# Reading a Binder Interface: A C1q Domain-Containing Protein from Cyanophyceae

Target, a C1q domain-containing protein from Cyanophyceae (possibly one domain of it): MALYSDLTIPANIDPTPSNNGAITNVTVGTSSQSLIAANPNRQGFSIFNNSNRIVYLGINSSVSATSNYFARIPANGLYEWTLSSIYRGAIFAIANGTNAICQVLETTP

Starting binder, a 66-residue minibinder: SEEEMNLIGLKNMTTAQLEELLEVFKSRGGPGRMYDKNGKAAAAVPTAETIAEILRKKKEREEEES

Here is the predicted structure of the unmutated complex.
Amino acid sequence: MALYSDLTIPANIDPTPSNNGAITNVTVGTSSQSLIAANPNRQGFSIFNNSNRIVYLGINSSVSATSNYFARIPANGLYEWTLSSIYRGAIFAIANGTNAICQVLETTP
Amino acid sequence: SEEEMNLIGLKNMTTAQLEELLEVFKSRGGPGRMYDKNGKAAAAVPTAETIAEILRKKKEREEEES
């Protein structure tokens, strides 16, 4: 966590400032489903796996526990997009069991 | 292995799916970050370089088989 303790902070403050955020709870099960809808205004997102399941992330509905995932979020784990240019398309998810509650933060202008 | 499990999701993608994913990762320069329950870095997310290498190998096998 960065605190503003300097009077002169470099001009490279986050080039896409976010003034709005939304947190949603999405219950993920053993069938692939949309976790985050495509959003052209998205400036950032994170996904907290508030469960004891493994949550698999993909960029389309073909995600499964054995294929088409780019990330495996462990129990009580957090995935965040750390790049300056954010993916604005849909994120799909599937879990290795029922009731994987995911807390999704999405930020916009 | 843990490393193999992390890559299975990518290796089972079609070339079209890998190309789509590579475009997403390449245009942003790097992967997202993942943390375990203790806030420490978890297993790494594959990089654009890893995706590109898997895609290259897959295309080579398809050329040899056709």

Every structure and every change in binding described here was predicted by computation; none was measured in a laboratory.

## Helix 2 and the loop after it

The first variant carried the substitution Arg28Glu. Position 28 of the binder sits in the loop that follows helix 2, and in the starting design the long, positively charged Arg28 lay against Ser85 in a loop of the target. The substitution reversed the charge while keeping a fairly long, flexible side chain. It was through Arg28Glu that the binder was modified, and its predicted affinity for the target held steady, so the starting design remained the incumbent, meaning the best design so far. In the model, Glu28 rested on the target's Tyr87 instead of Ser85. One modest contact had been exchanged for another, which may be why little changed.

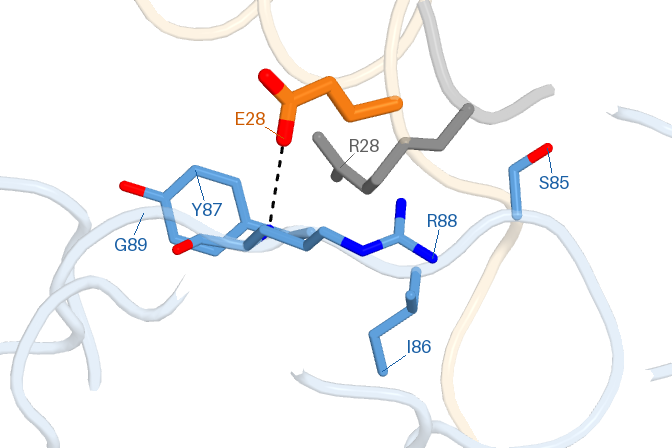
Close-up of Arg28Glu, with the old binder laid onto the new pose: the old side chain is gray, the new one orange, and the target's Ser85, Ile86, Tyr87, Arg88 and Gly89 are blue. In every panel, a dashed line is a polar contact in that particular model; a bond that most other predictions lack is treated as absent in the text.

The next variant carried Leu21Arg, in the middle of helix 2. Leu21 of the binder packed against two hydrophobic target residues, Ile59 and Phe70. The substitution put a long, charged side chain where a compact, greasy one had been. Logged: Leu21Arg. Predicted affinity for the target: worsened. The incumbent stayed. The model gave no placement of this variant that could be trusted, so its new contacts cannot be read. A likely reason for the loss is that a positive charge is poorly suited to a hydrophobic patch.

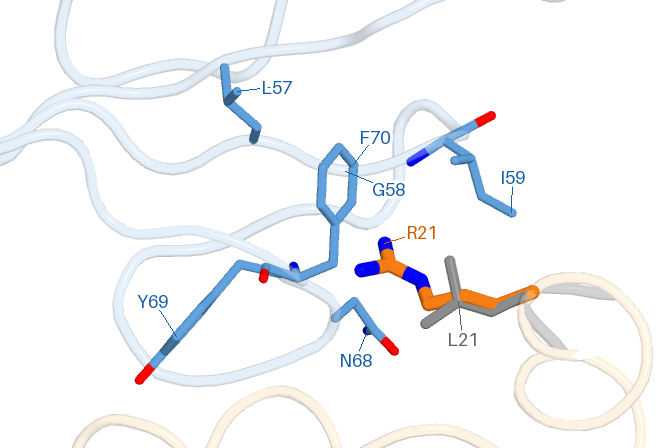
Close-up of Leu21Arg, with the variant laid onto the earlier design's pose and the target's Leu57, Gly58, Ile59, Asn68, Tyr69 and Phe70 drawn.

## Helix 1 and the glycine-rich loop

Attention moved to helix 1 and the substitution Ile8Arg. Ile8 of the binder made only slight contact with the target's Thr66 and Tyr69, so this was a hydrophobic residue at the margin of the interface. Carrying Ile8Arg, the binder formed a predicted interaction with the target that was stronger than that of the incumbent, and this variant became the new incumbent. Yet Arg8 grazed the same two residues, Thr66 and Tyr69, no more firmly than isoleucine had. The listed contacts therefore do not explain the gain. At most, one may infer that a charged side chain is more at home than a greasy one at a site so lightly covered.

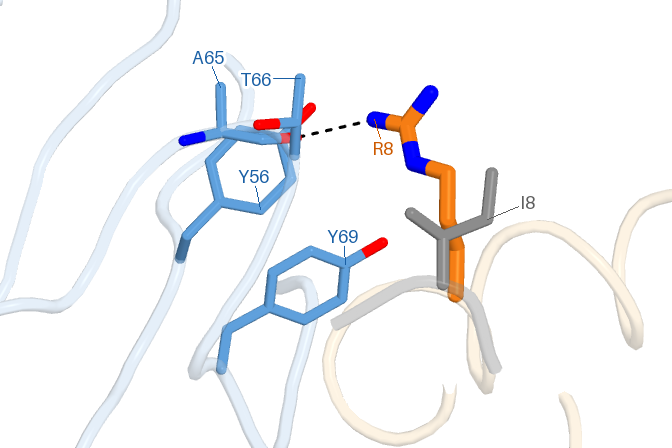
Close-up of Ile8Arg, with the target's Tyr56, Ala65, Thr66 and Tyr69 drawn.

The following variant carried Gly29Pro, in the loop between helix 2 and strand 1. Gly29 of the binder came only lightly near the target's Leu83. Glycine is the most flexible residue and proline the most rigid, so the substitution mainly tested the shape of the loop. After Gly29Pro, the predicted affinity for the target was lower, and the incumbent was kept. Pro29 held no lasting contact with the target. The stiffer residue may not have suited the loop as it then stood, with Arg28 beside it and Gly32 a little further on.

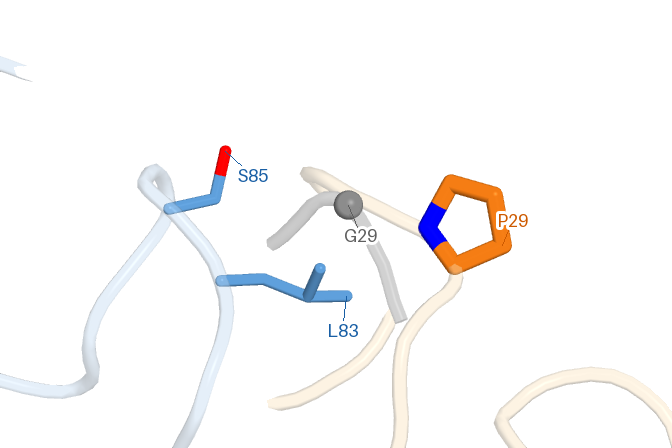
Close-up of Gly29Pro, with the target's Leu83 and Ser85 drawn.

Back in helix 1, the next substitution was Met5Trp. The backbone of the binder's Met5 hydrogen-bonded to the target's Tyr69, while its side chain packed on the target's Arg72. Tryptophan is also hydrophobic, but it is much bulkier and more rigid. The effect of Met5Trp on target engagement was a predicted reduction relative to the incumbent, which stayed in place. Trp5 kept both the backbone hydrogen bond to Tyr69 and the packing on Arg72, so the contacts do not account for the loss. The extra bulk is a possible cause, but only a possible one.

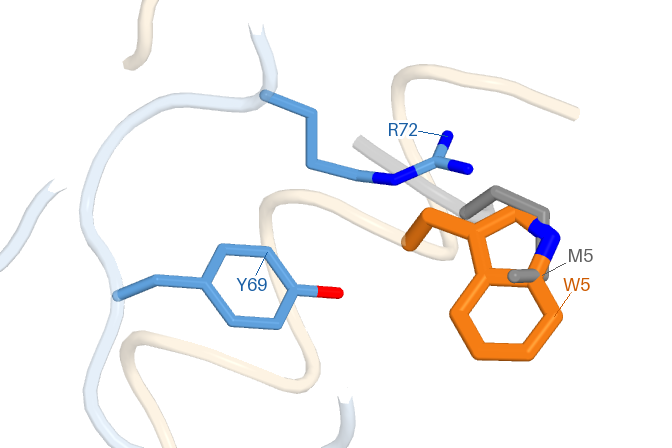
Close-up of Met5Trp, with the target's Tyr69 and Arg72 drawn.

## The proline loop, the strand edge and the start of helix 1

The next variant carried Pro46Leu, in the long loop beyond strand 1. Pro46 of the binder packed on Phe70, the same target residue that Leu21 covered from helix 2. Leucine would keep the hydrophobic character but give up proline's rigid ring. With Pro46Leu introduced into the binder, binding to the target was predicted to weaken, and by a wide margin. The incumbent stayed. No reliable pose came out of the modelling, so the fate of the Phe70 contact is unknown. Since both residues are hydrophobic, the loss may owe more to proline's rigidity and shape than to its greasiness.

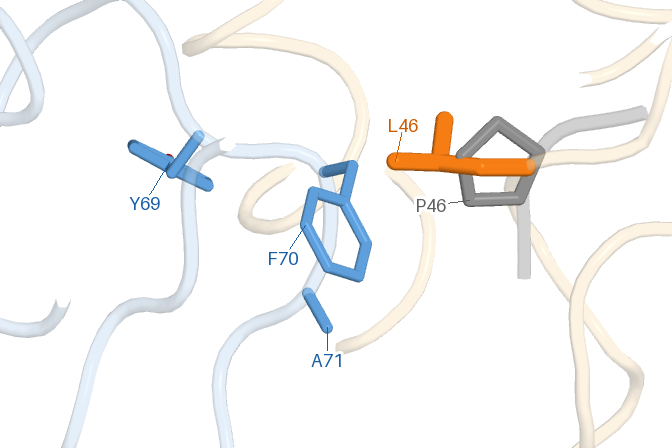
Close-up of Pro46Leu, with the target's Tyr69, Phe70 and Ala71 drawn.

In strand 1, the substitution was Asp36Glu, which keeps the negative charge and lengthens the side chain by one carbon. Asp36 of the binder sat lightly against the target's Pro74, Asn76 and Gly77. It was through Asp36Glu that the binder was modified, and its predicted affinity fell; the incumbent was retained. Glu36 now brushed only Asn76. Elsewhere, the binder's Met34 lost its packing on the target's Tyr79, while the backbone of the binder's Arg28 gained a hydrogen bond to Ser85. Charge was unchanged, so the added length is the likelier source of the trouble.

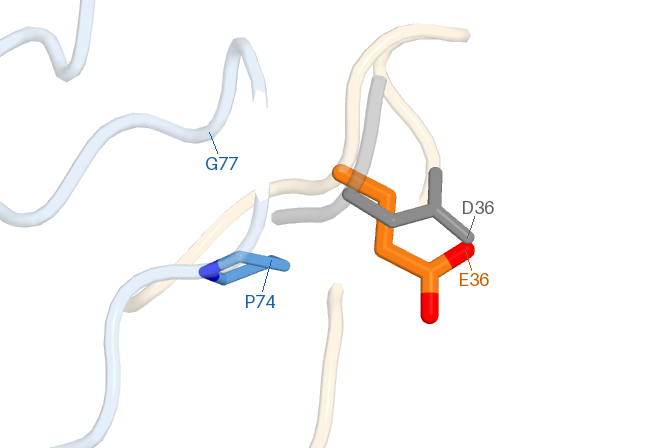
Close-up of Asp36Glu, with the target's Pro74 and Gly77 drawn.

The next variant carried Asn6Phe, near the start of helix 1. The side chain of the binder's Asn6 hydrogen-bonded to the target's Arg72. Phenylalanine is larger and aromatic, and its side chain cannot form an ordinary hydrogen bond of that kind. Logged: Asn6Phe. Predicted affinity for the target: much worsened. The incumbent stood. The model could not settle on a dependable pose, so no new contacts can be described. Loss of the polar partner for Arg72 is a reasonable inference, with the larger ring perhaps adding to the harm.

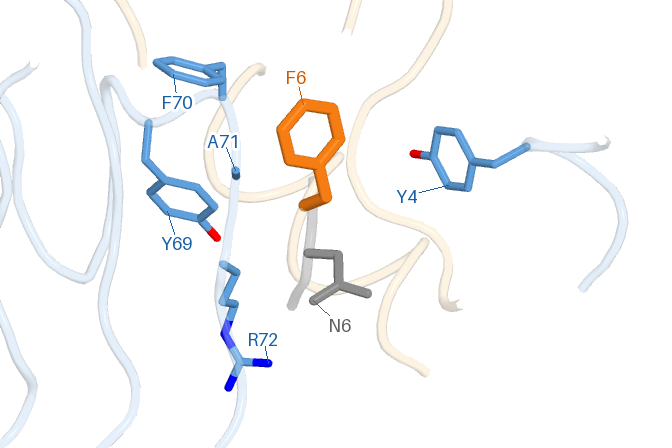
Close-up of Asn6Phe, with the target's Tyr4, Tyr69, Phe70, Ala71 and Arg72 drawn.

## Around the turn: loop 28, helix 2 and strand 1

Position 28 came up again, this time as Arg28Asn. In the incumbent, the binder's Arg28 packed on the target's Trp81 and Ser85. Asparagine is shorter and polar but carries no charge. Carrying Arg28Asn, the binder formed a predicted interaction stronger than that of the incumbent, and it took over that role. Asn28 packed on Ile86 and Tyr87 of the target, and the binder's Gln17 now packed on Asn68. Glutamate had also reached Tyr87 without any gain, so a compact, uncharged side chain may be what suits this spot.

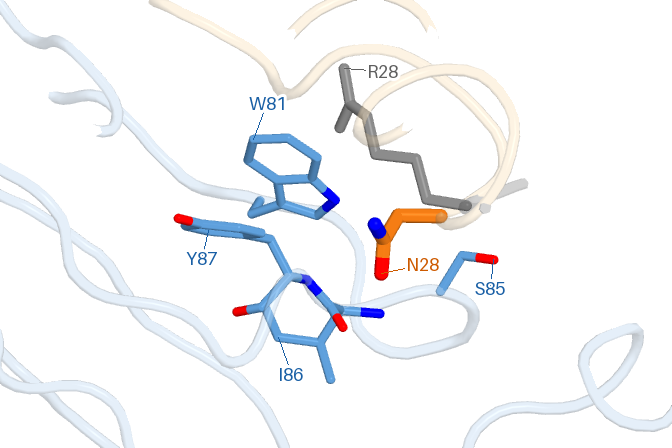
Close-up of Arg28Asn, with the target's Trp81, Ser85, Ile86 and Tyr87 drawn.

The next substitution, Met34Ala, fell in strand 1. Met34 of the binder packed on four target residues: Arg72, Ile73, Pro74 and Tyr79. Alanine would leave only a small stub of that side chain. After Met34Ala, the predicted affinity for the target was lower, and the incumbent remained. Ala34 merely skimmed Arg72, Leu78 and Tyr79. The binder's Phe25 also lost its packing on Trp81, although the binder's Arg33 began to pack on Thr82. The simplest inference is that too much hydrophobic surface had been removed.

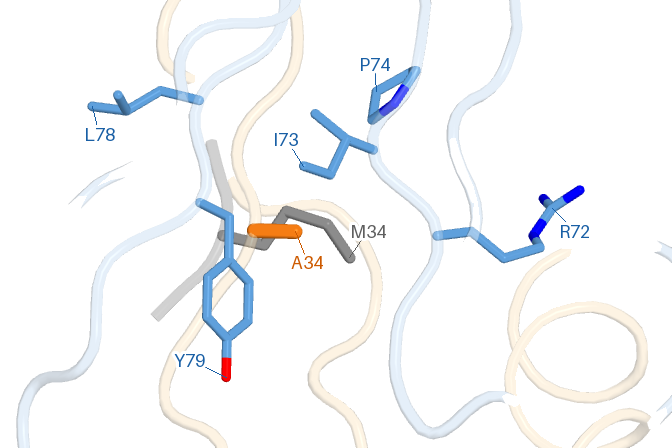
Close-up of Met34Ala, with the target's Arg72, Ile73, Pro74, Leu78 and Tyr79 drawn.

In helix 2, the substitution was Gln17Asn, which keeps the same amide group on a side chain one carbon shorter. Gln17 of the binder packed on the target's Asn68. The effect of Gln17Asn on target engagement was a predicted reduction relative to the incumbent, which was kept. Even so, Asn17 hydrogen-bonded to both Asn60 and Asn68, and the binder's Leu10 gained packing on Phe70. On paper these are gains, so the contacts do not explain the result. It is a useful reminder that counting hydrogen bonds does not predict a ranking.

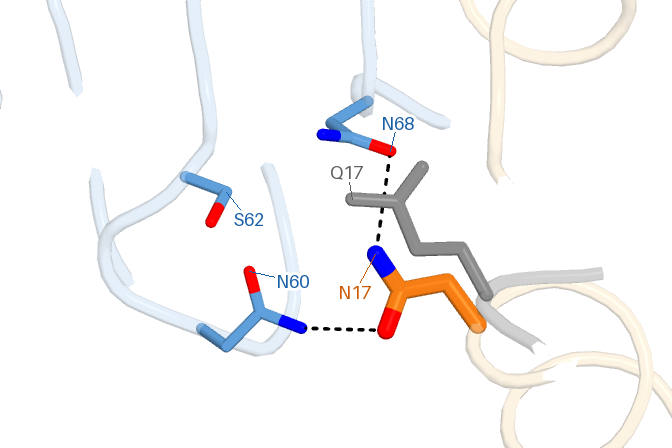
Close-up of Gln17Asn, with the target's Asn60, Ser62 and Asn68 drawn.

The next variant carried Gly32Gln, at the start of strand 1. Gly32 of the binder had no side chain to offer, but its backbone hydrogen-bonded to the target's Tyr79. With Gly32Gln introduced, binding to the target was predicted to improve, and the variant became the new incumbent. The side chain of Gln32 hydrogen-bonded to Tyr79 and packed on both Tyr79 and Trp81. Nearby, the binder's Gly30 formed a backbone-to-backbone hydrogen bond with Ser85, and its Pro31 packed on Leu83. A long polar side chain probably helped by filling space beside two large aromatic residues.

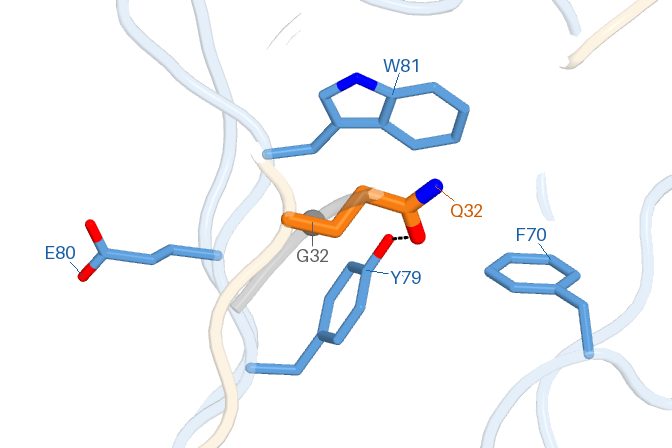
Close-up of Gly32Gln, with the target's Phe70, Tyr79, Glu80 and Trp81 drawn.

## The long loop and the strand pairing

The next substitution was Val45Ala, in the loop beside Pro46. Val45 of the binder made light contact with the target's Phe70 and Tyr79. It was through Val45Ala that the binder was modified, and its predicted affinity held steady, so the incumbent was kept. Ala45 touched only Phe70, and faintly. The binder's Met34 lost its packing on Arg72, and its Tyr35 lost its packing on Glu80. Valine's contact had been slight to begin with, which may be why trimming it cost so little.

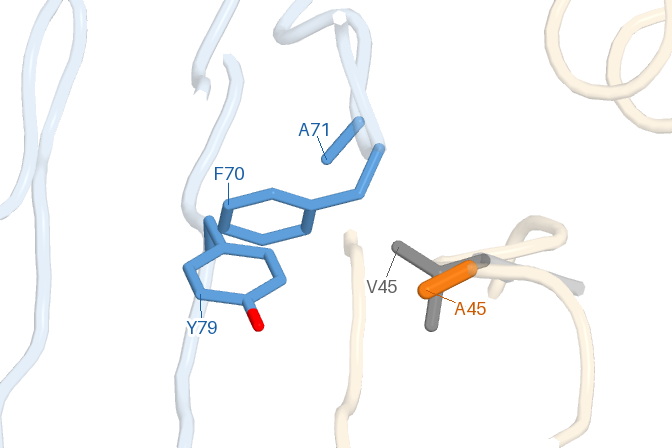
Close-up of Val45Ala, with the target's Phe70, Ala71 and Tyr79 drawn.

Gly29Pro then returned, now in a binder that carried Asn28 and Gln32. Gly29 of the binder lay only loosely near the target's Ser85. Logged: Gly29Pro. Predicted affinity for the target: improved. The variant became the new incumbent. Pro29 packed on Ser85, a contact it had not made in the earlier background. The changes at positions 28 and 32 may have made room for proline, but nothing here shows which of the two mattered.

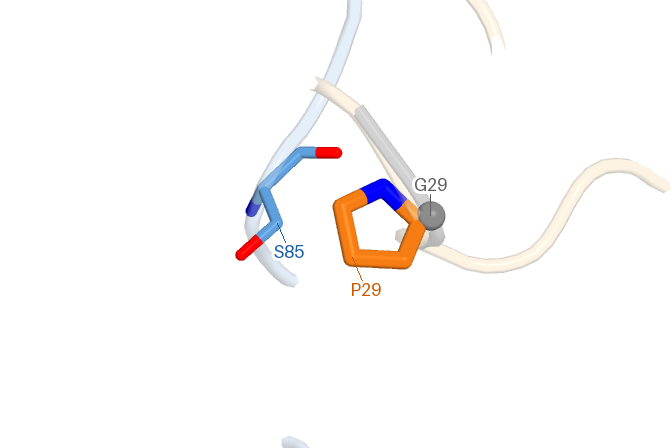
Close-up of the second Gly29Pro, with the target's Ser85 drawn.

The next variant carried Ala42Ile, in the long loop after strand 1. Ala42 of the binder had no lasting contact with the target. Carrying Ala42Ile, the binder formed a predicted interaction that matched that of the incumbent, which stayed. Ile42 just reached the target's Leu7 and Pro74, while the binder's Gly9 lost its backbone-to-backbone hydrogen bond with Asn68. A faint hydrophobic touch, perhaps offset by that loss, would fit a level result.

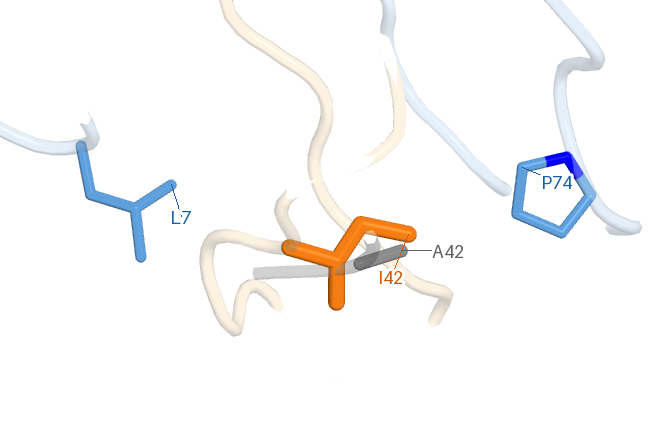
Close-up of Ala42Ile, with the target's Leu7 and Pro74 drawn.

Then came Arg33Lys, in strand 1, which swaps one long, positively charged side chain for another. Arg33 of the binder was held by a backbone-to-backbone hydrogen bond with the target's Glu80. After Arg33Lys, the predicted affinity for the target was about the same, and the incumbent was kept. Lys33 made the same backbone pairing. Since that contact does not depend on the side chain, and the charge was unchanged, a level result is unsurprising.

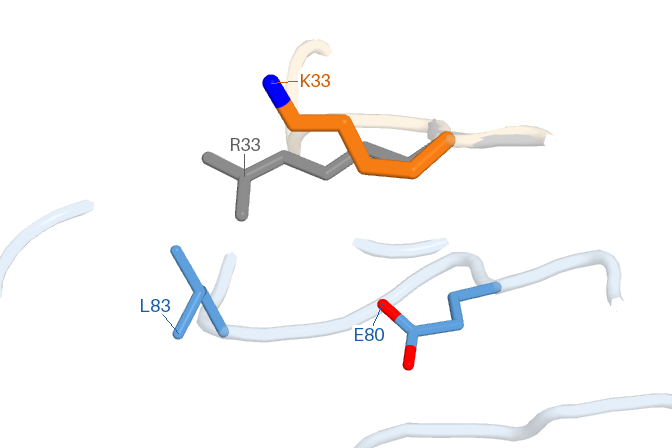
Close-up of Arg33Lys, with the target's Glu80 and Leu83 drawn.

## The assembled interface

The overall best design was therefore the one carrying Ile8Arg, Arg28Asn, Gly32Gln and Gly29Pro together, and it was predicted to bind far better than the starting design.

Final binder: SEEEMNLRGLKNMTTAQLEELLEVFKSNPGPQRMYDKNGKAAAAVPTAETIAEILRKKKEREEEES

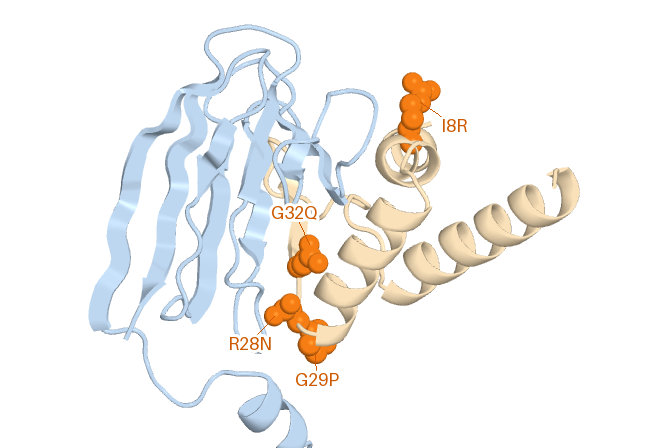
The whole final complex, with the target pale blue, the binder pale orange, and the side chains that differ from the start shown as orange spheres.

## What this target wants from a binder

The predictions favored a hydrophobic core with polar edges. In helix 2, position 21 called for a hydrophobic side chain against the target's Ile59 and Phe70, and a charge there should be avoided. Phe25, packed on Phe70 and Trp81, appeared to serve the same surface, though it was never varied. Position 34 favored a long hydrophobic side chain, methionine over alanine, and position 46 favored proline over leucine beside Phe70.

Near Arg72, the predictions favored asparagine at position 6 and methionine at position 5; large aromatic residues did worse at both. Small changes in length also mattered: glutamine was preferred to asparagine at 17, and aspartate to glutamate at 36.

Around the turn, asparagine at 28 and glutamine at 32 were favored, the latter against Tyr79 and Trp81. Proline at 29 was favored only once those two were in place, so it should be judged in its context. Arginine was preferred to isoleucine at 8, for reasons the contacts leave open.

Strand 1 also paired with the target through its backbone at positions 33 and 35, so its course is worth preserving. Positions 33, 42 and 45 tolerated the single substitutions tried there, which makes them natural places to vary a design for other reasons.